# A helical minibinder against the redox-sensing repressor Rex

The surface that this minibinder covers on Rex, a redox-sensing transcriptional repressor, combines a helix bearing leucines and arginines with neighboring, largely nonpolar loops. The binder lays two helices across it. All structures and effects of edits described here are computed predictions, not measurements.

Target sequence: MAPKAVVGRVSLYLRQLETFQRQGQTTISSSQLGAALAIHNAQVRKDLAFFGQFGYPGIGYRIEELIPALRRILGIDRDLPLALVGLGNLGRALLRYRGFRSRGFHIVALFDNDPQKVGRTHDGLVVEPIETMAKIVAARSVTLAVLSVPAEVAQRVADQMVACGILGIMNFAPIPLSVPPSVSVVAIDLSIQLEHLAYKVQNTQGGISYVG

Starting binder: DSPEVRELKREYGEQLRDIDGAIEEVRNAKNLSVALLLFTQYFKEKVQREAREVIAEAEAAEAQ

Predicted complex (target, then binder):
């Protein structure tokens, strides 16, 4: 529906608006938003106007109204149910990660094939055997899942998830997955690591030492 | 500490121990995944920052 470039810029607008809000600002202009992102104010206005009327004459944009609107446009304002498949160390840490809930994702089902893990409770959810996945994901309207299992079983478990009607997989297993074209996989991206490196540089105030 | 602050510290402590375990598992894996190692280290630092911010907010709120 919306052009890919427009969706990408809207994501940047949302992040910057959240920063302005944390700084205590209540309104911003397209010029202020554009300046912060090195985007022309005309482009900011064009992008936002594509989705609706958000500005107020003489005021600009009200941050507390614009943030929820942009979240809705990006599809992250809704309570989207997730399944978590794999309750090893990383899976348990991902289960507690507040970033999912803050982005509108709610883990509603836990699965593992290890008999020692099945039946345990984490944060009010019982770990279910993978064999019950088809019934549970259907009953709870789940089509998105996080995969956090060892490499040796990752493709087999992903195949089971697809057979159960999962349409989107966030893959934390250390191998790529082969899935039908109707299924989307998001995997670990090295660009995230570059952002992490840049963050470290900022926190050490430019004191990075490279050993060549 | 208030009960809320104690619970937050306990929850983040458990999460960070799980992340430490995940980092160790990745390092000891038969086939090291550099991408996963860097992600789990990044994830640890992200959760540590979040823990400091969330706990500080809870402490400030109980001081009022």
């Amino acid at each position: 529906m919306a052009p890919k470039a427009v969706v990408g810029r809207v994501s940047l607008y949302l992040r910057q608006l959240e920063t302005f809000q944390r700084q205590g600002q209540t309104t911003i202009s397209s010029s202020q938003l554009g300046a912060a992102l090195a985007i022309h104010n005309a482009q900011v206005r064009k992008d936002l106007a594509f989705f609706g009327q958000f500005g107020y004459p003489g005021i600009g944009y009200r941050i507390e109204e614009l943030i929820p609107a942009l979240r809705r446009i990006l599809g992250i304002d809704r309570d989207l149910p997730l399944a978590l498949v794999g309750l090893g160390n990383l899976g348990r840490a991902l289960l507690r990660y507040r970033g999912f809930r803050s982005r509108g994702f709610h883990i509603v089902a836990l699965f593992d094939n290890d008999p020692q893990k099945v039946g345990r409770t984490h944060d009010g959810l019982v770990v279910e055997p993978i064999e019950t996945m088809a019934k549970i994901v259907a009953a709870r309207s789940v089509t998105l899942a996080v995969l956090s299992v060892p490499a040796e079983v990752a493709q087999r478990v992903a195949d089971q998830m697809v057979a159960c009607g999962i349409l989107g997989i966030m893959n934390f297993a250390p191998i790529p997955l082969s899935v039908p074209p109707s299924v989307s996989v998001v995997a670990i991206d090295l660009s995230i690591q570059l952002e992490h490196l840049a963050y470290k540089v900022q926190n050490t105030q430019g004191g990075i030492s490279y050993v060549g | 500490d208030s009960p809320e602050v104690r619970e937050l510290k306990r929850e983040y402590g458990e999460q960070l121990r799980d992340i430490d375990g995940a980092i160790e598992e990745v390092r000891n894996a038969k086939n090291l995944s550099v991408a996963l190692l860097l992600f789990t280290q990044y994830f640890k630092e992200k959760v540590q920052r979040e823990a400091r911010e969330v706990i500080a907010e809870a402490e400030a709120a109980e001081a009022q």

Each design applies the binder edits in its heading to the best design so far.

## Design 1: p.Ala35Ser

Ala35, in the binder's second helix, grazes target Ile188 and Leu190. The predicted result is an improvement, and the edit is carried forward. Serine makes the same light contacts, so they do not explain the gain.

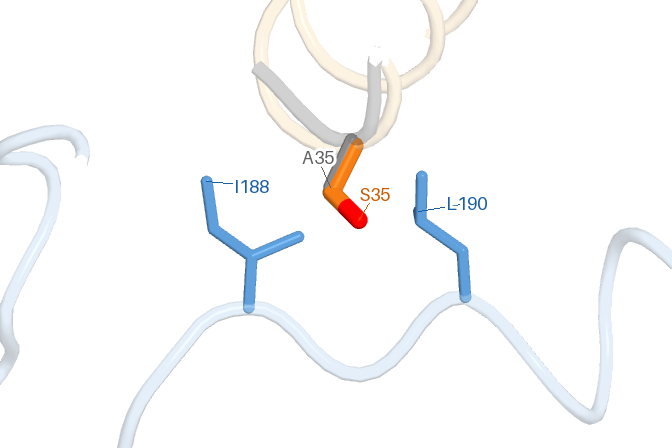
The p.Ala35Ser edit beside target Ile188 and Leu190, with the old side chain gray, the new one orange and target residues blue. These views use one predicted model apiece and draw its polar contacts as dashes; the description keeps to bonds found in a majority of the models.

## Design 2: p.Ile19Val/p.Glu25Lys/p.Phe39Glu/p.Phe43Met

In the first helix, Ile19 rests on target Ala93 and Glu25 hydrogen-bonds to target Asn89. In the second, Phe39 covers target Phe172 and Ile188, while Phe43 meets target Leu90, Ala93, Leu94 and Tyr97.

Grafting in these edits greatly loosens the predicted grip, leaving no reliable bound arrangement. Putting a carboxylate against nonpolar side chains at position 39 is a plausible cause, although the edits cannot be separated.

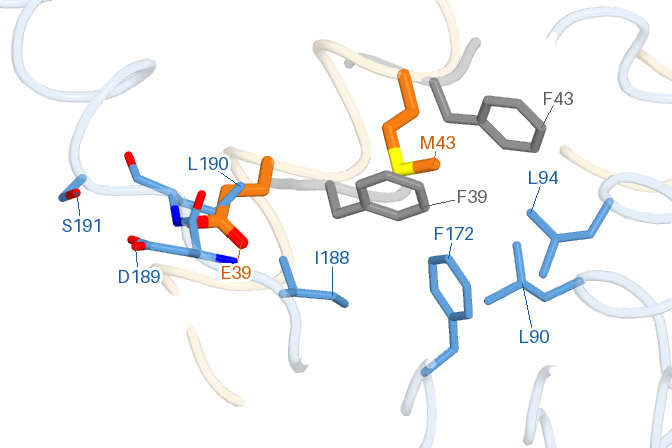
The p.Phe43Met and p.Phe39Glu edits laid onto the earlier pose, near target Leu90, Leu94, Phe172 and Ile188.

## Design 3: p.Leu38Met/p.Phe39Tyr/p.Glu53Asp/p.Glu57Gln

Along the second helix, Leu38 contacts target Leu190, and Phe39 target Phe172 and Ile188. Glu53 has no lasting partner, while Glu57 forms a salt bridge with target Arg22.

Together, the edits produce a loss in predicted binding. Met38 and Tyr39 keep the old contacts, but the salt bridge disappears and binder Thr40 leaves target Leu90. The missing charge pair may matter, as may a hydroxyl in nonpolar surroundings.

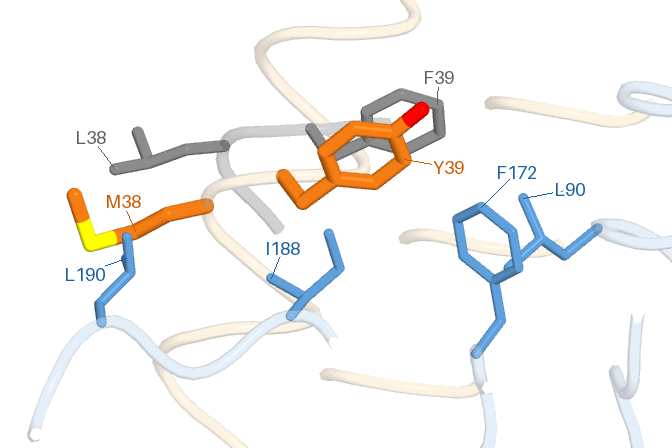
The p.Phe39Tyr and p.Leu38Met edits with target Leu90, Phe172, Ile188 and Leu190.

## Design 4: p.Glu4Arg/p.Gln15Met/p.Asp18Ser/p.Leu36Met

Glu4 makes no consistent contact. Gln15 hydrogen-bonds to the backbone of target Ala93, Asp18 pairs with target Arg92, and Leu36 lies against target Pro174 and Ile188.

For this binder, predicted association is disfavored relative to the best design so far. Both methionines pack against Rex, but the hydrogen bond and salt bridge are gone, and Arg4 sits near target Arg98. Poorer polar complementarity is the likely reason.

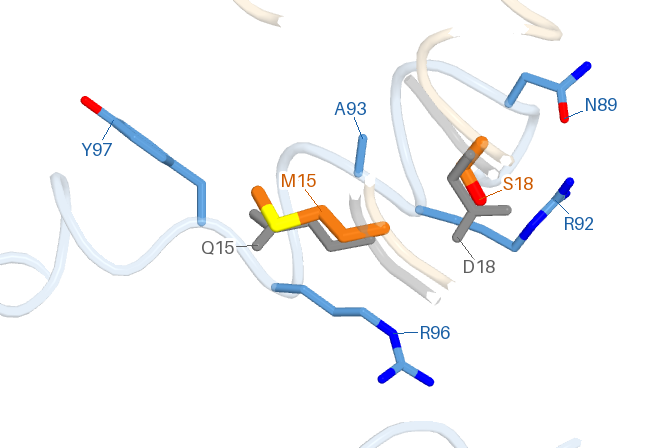
The p.Gln15Met and p.Asp18Ser edits with target Arg92, Ala93, Arg96 and Tyr97.

## Design 5: p.Glu11Val/p.Ala22Pro/p.Glu53Ile/p.Glu57Asp

Glu11 brushes target Arg96, and Ala22 nestles against target Asn89 and Leu90. Glu53 has no regular partner, and Glu57 pairs with target Arg22.

The prediction is a large setback, with no dependable placement of the binder. Proline lacks the amide hydrogen needed within a helix, so Pro22 may distort the first helix where it meets Rex.

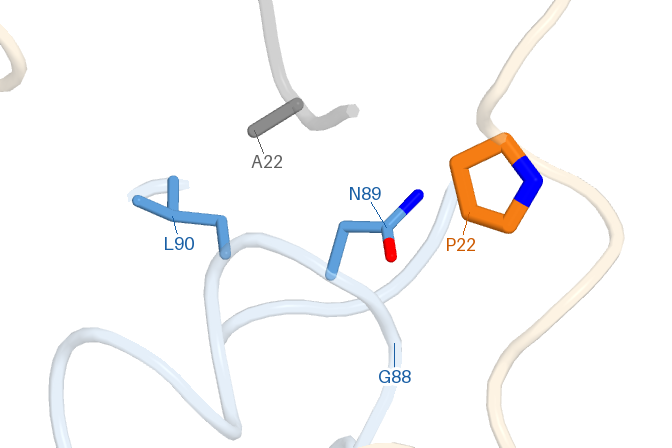
The p.Ala22Pro edit laid onto the earlier pose, beside target Gly88, Asn89 and Leu90.

## Design 6: p.Asp18Glu/p.Ser33Ala/p.Leu36Gln

Asp18 pairs with target Arg92. Ser33, in the binder's loop, touches target Pro174, and Leu36 contacts both that proline and target Ile188.

These edits sharply weaken the modelled grip. Yet Glu18 adds a salt bridge to target Arg96, and Gln36 hydrogen-bonds to the backbone of target Phe172. Meanwhile, Ala33 contacts the proline only faintly, Gln36 loses target Ile188, and binder Thr40 loses target Leu90. The new polar bonds apparently cannot repay the lost packing.

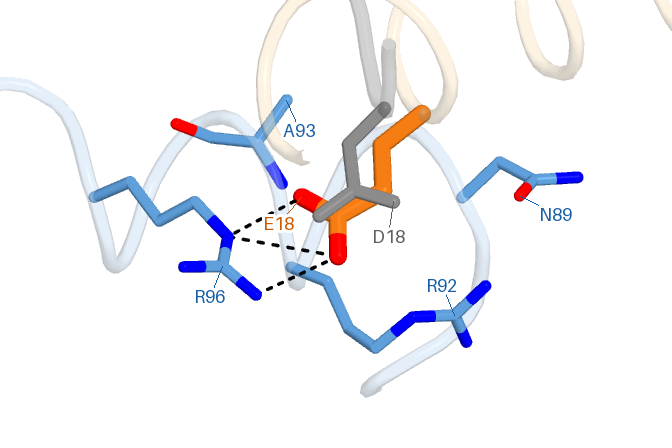
The p.Asp18Glu edit with target Asn89, Arg92, Ala93 and Arg96.

## Design 7: p.Tyr12Phe/p.Glu25Asp/p.Glu45Arg/p.Ala58Val

Tyr12 hydrogen-bonds to target Arg98, and Glu25 to target Asn89. Glu45 and Ala58 make no stable contact with Rex in the best design so far.

Introduced together, the edits produce a gain in predicted binding, and all four are kept. Phe12 now packs against the arginine, while Asp25 retains its hydrogen bond and Arg45 and Val58 find no partner. The shorter aspartate may be cheaper to hold in place, but no single edit can be credited.

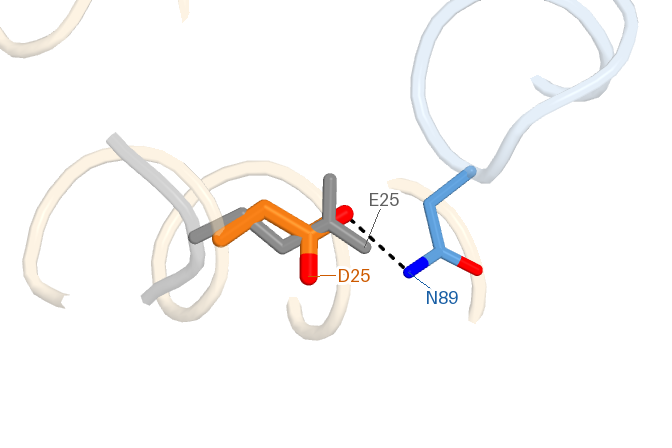
The p.Glu25Asp edit beside target Asn89.

## Design 8: p.Glu11Arg/p.Glu14Lys/p.Ala22Gly/p.Leu36Tyr

Glu11 skims target Arg96 and Arg98, and Glu14 forms a salt bridge with the former. Ala22 contacts target Asn89 and Leu90, and Leu36 target Pro174 and Ile188.

Predicted association is strongly disfavored for this binder. Tyr36 gains contacts, including a hydrogen bond to the backbone of target Ala173, but Gly22 hardly reaches its partners and the salt bridge is lost. Two charge reversals near target Arg96 probably create repulsion, and glycine may weaken the helix.

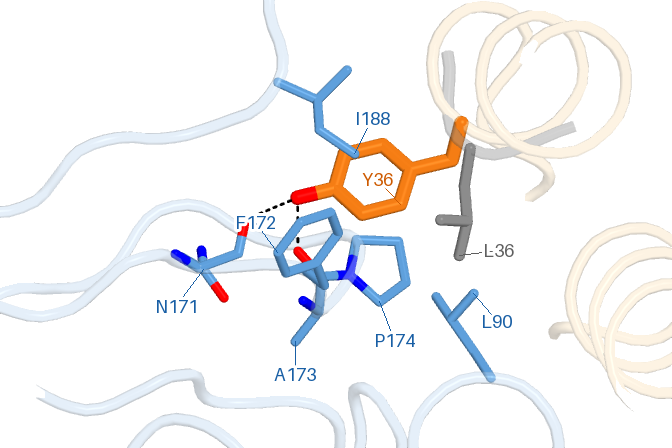
The p.Leu36Tyr edit with target Phe172, Ala173, Pro174 and Ile188.

## Design 9: p.Leu32Phe

Leu32 lies in the binder's loop without a steady target contact. The predicted result is an essentially neutral change, and the edit is not kept. Phe32 is equally unengaged, which probably explains the indifference, although binder Asn31 now touches target Ala151.

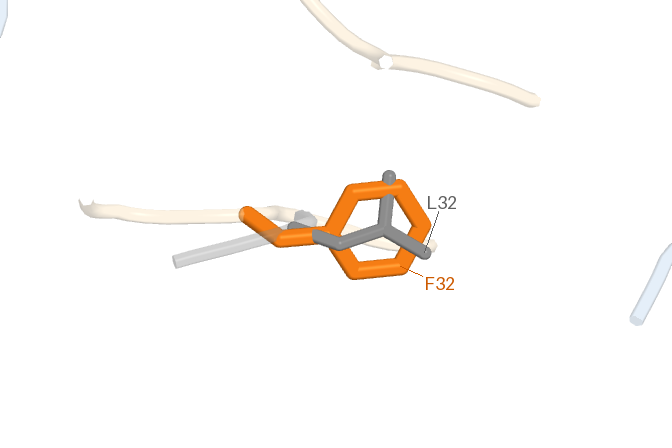
The p.Leu32Phe edit, with the old binder laid onto the new pose and no target residue near enough to draw.

## Design 10: p.Gln15Ala/p.Gly21Arg/p.Ser33Asn/p.Leu36Met

Gln15 bonds to the backbone of target Ala93. Gly21 and Ser33 lightly touch target Asn89 and Pro174, respectively, and Leu36 packs against target Pro174 and Ile188.

Grafting in this set loosens the predicted grip. Asn33 hydrogen-bonds to the backbone of target Pro174, and Met36 also reaches target Phe172. However, Ala15 gives up its hydrogen bond and Arg21 approaches target Arg92, costs that may outweigh those additions.

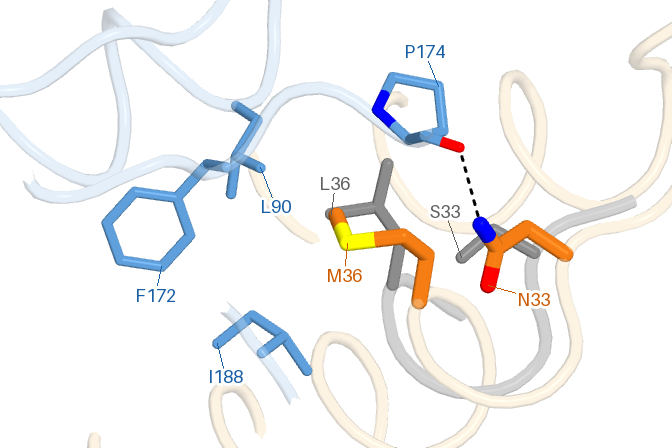
The p.Leu36Met and p.Ser33Asn edits with target Leu90, Phe172, Pro174 and Ile188.

## Design 11: p.Leu32Phe/p.Val34Pro/p.Glu50Asp

Neither Leu32 nor Val34, at the start of the second helix, regularly touches Rex. Glu50 rests against target Arg98.

The edits produce a gain in predicted binding and are all carried forward. Phe32 and Pro34 find no partner, Asp50 just reaches target Tyr97, and binder Asn31 again meets target Ala151. The contacts explain little. Since Phe32 alone is neutral, the gain presumably involves the other edits, perhaps because proline suits a helix's first turn.

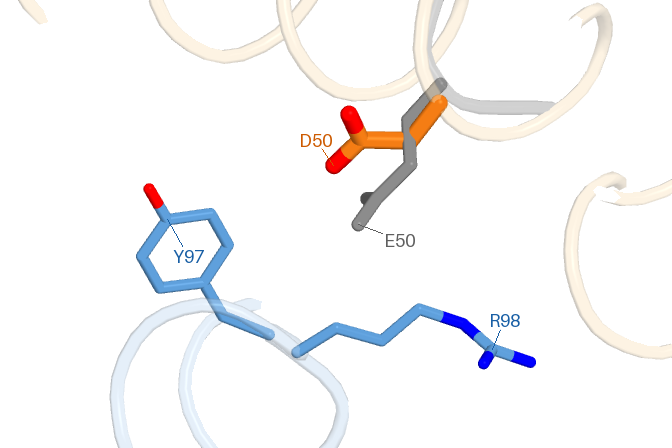
The p.Glu50Asp edit with target Tyr97 and Arg98.

## Design 12: p.Glu11Gly/p.Asp25Gln/p.Phe43Leu

Glu11 grazes target Arg96, Asp25 hydrogen-bonds to target Asn89, and Phe43 spans target Leu90, Ala93, Leu94 and Tyr97.

With these edits, predicted association falls far below that of the best design so far. Gln25 preserves the hydrogen bond, but Leu43 contacts only target Tyr97. Leucine probably cannot fill the ring's space, and Gly11 may also destabilize the first helix.

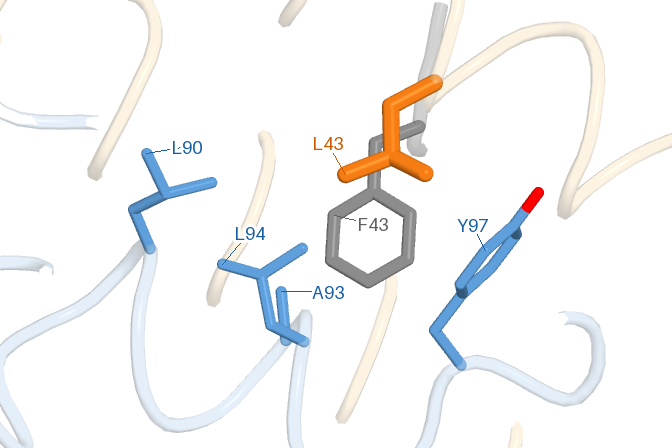
The p.Phe43Leu edit with target Leu90, Ala93, Leu94 and Tyr97.

## Design 13: p.Leu8Lys/p.Leu38Tyr/p.Phe39Ile

Leu8 brushes target Arg98, Leu38 now has no lasting contact, and Phe39 covers target Phe172 and Ile188.

The predicted result is a setback. Tyr38 reaches target Leu190, but Ile39 loses target Phe172, and Lys8 brings positive charge toward the arginine. Lost aromatic packing and repulsion may both contribute.

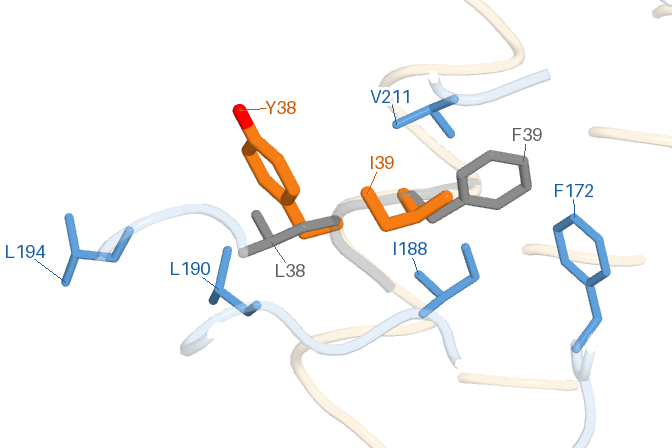
The p.Phe39Ile and p.Leu38Tyr edits with target Phe172, Ile188 and Leu190.

## Design 14: p.Phe12Leu/p.Asp18Asn/p.Asn31Tyr/p.Ser35Leu

Phe12 lies against target Arg98 and Asp18 pairs with target Arg92. Asn31 touches target Ala151, and Ser35 target Leu190.

Grafting in these edits severely loosens the predicted grip, and no trustworthy complex emerges. Neutral Asn18 cannot form a salt bridge, and the bulkier Tyr31 and Leu35 may crowd the interface, though neither explanation is tested alone.

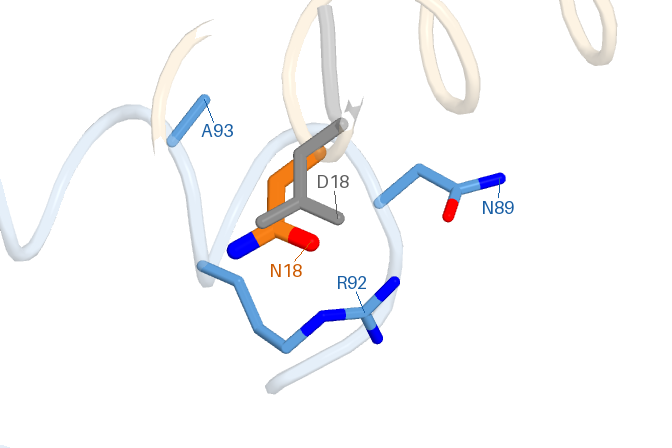
The p.Asp18Asn edit laid onto the earlier pose, near target Asn89, Arg92 and Ala93.

## Design 15: p.Phe43Tyr

Phe43 sits against target Leu90, Ala93, Leu94 and Tyr97. Introduced alone, the edit produces a large loss in predicted binding.

Tyr43 hydrogen-bonds to the backbone of target Ala93 but loses both leucines, and binder Phe12, Gln15 and Leu36 each shed a contact. The hydroxyl seems to displace the ring from its nonpolar seat, disturbing both helices.

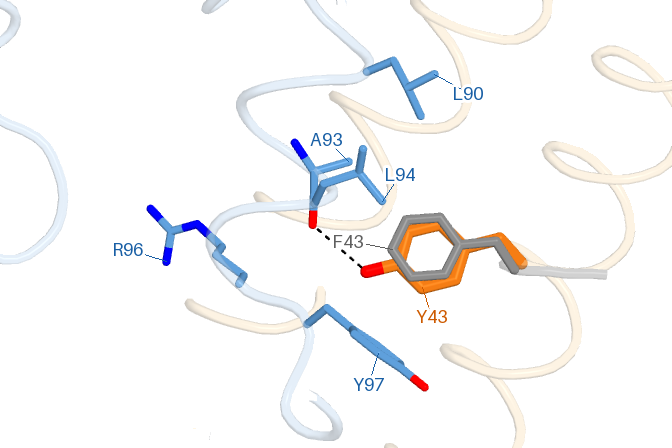
The p.Phe43Tyr edit with target Leu90, Ala93, Leu94 and Tyr97.

## What Rex asks of a binder

Design 11, which also carries the edits of designs 1 and 7, is the best overall. Its interface is modelled with confidence, and its predicted binding is far better than that of the starting binder.

Final binder: DSPEVRELKREFGEQLRDIDGAIEDVRNAKNFSPSLLLFTQYFKRKVQRDAREVIAEVEAAEAQ

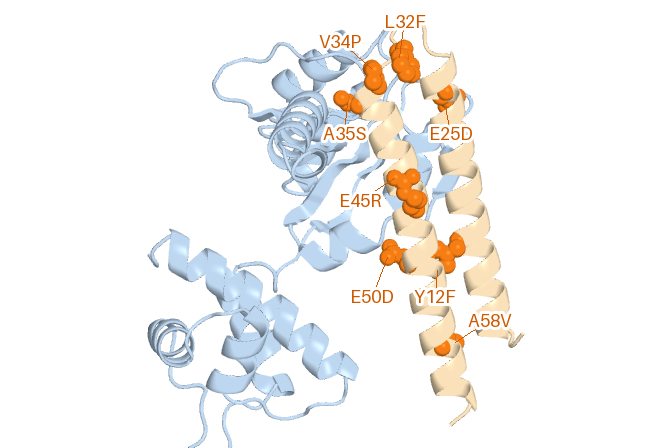
The final complex, with the target pale blue, the binder pale orange and side chains that differ from the start as orange spheres.

The predictions favor a nonpolar core, with binder Phe43 against target Leu90, Ala93, Leu94 and Tyr97, Phe39 against target Phe172 and Ile188, Leu36 on target Pro174 and Thr40 on target Leu90. The evidence is clearest at position 43, where even an added hydroxyl is costly. Most other preferences rest on combined edits.

Along the binder's first helix, the predictions favor acidic Glu14 and Asp18 opposite target Arg96 and Arg92, with Phe12 against target Arg98. Gln15 and Asp25 supply hydrogen bonds to the target's Ala93 backbone and Asn89. Small residues, Ala22 and Ser35, suit the close approaches to target Leu90 and Leu190.

The predictions argue against positive charge near the target's arginines, proline or glycine within the first helix, and smaller or more polar replacements for the two core phenylalanines. On this surface, an extra hydrogen bond appears to be a poor trade for lost nonpolar packing.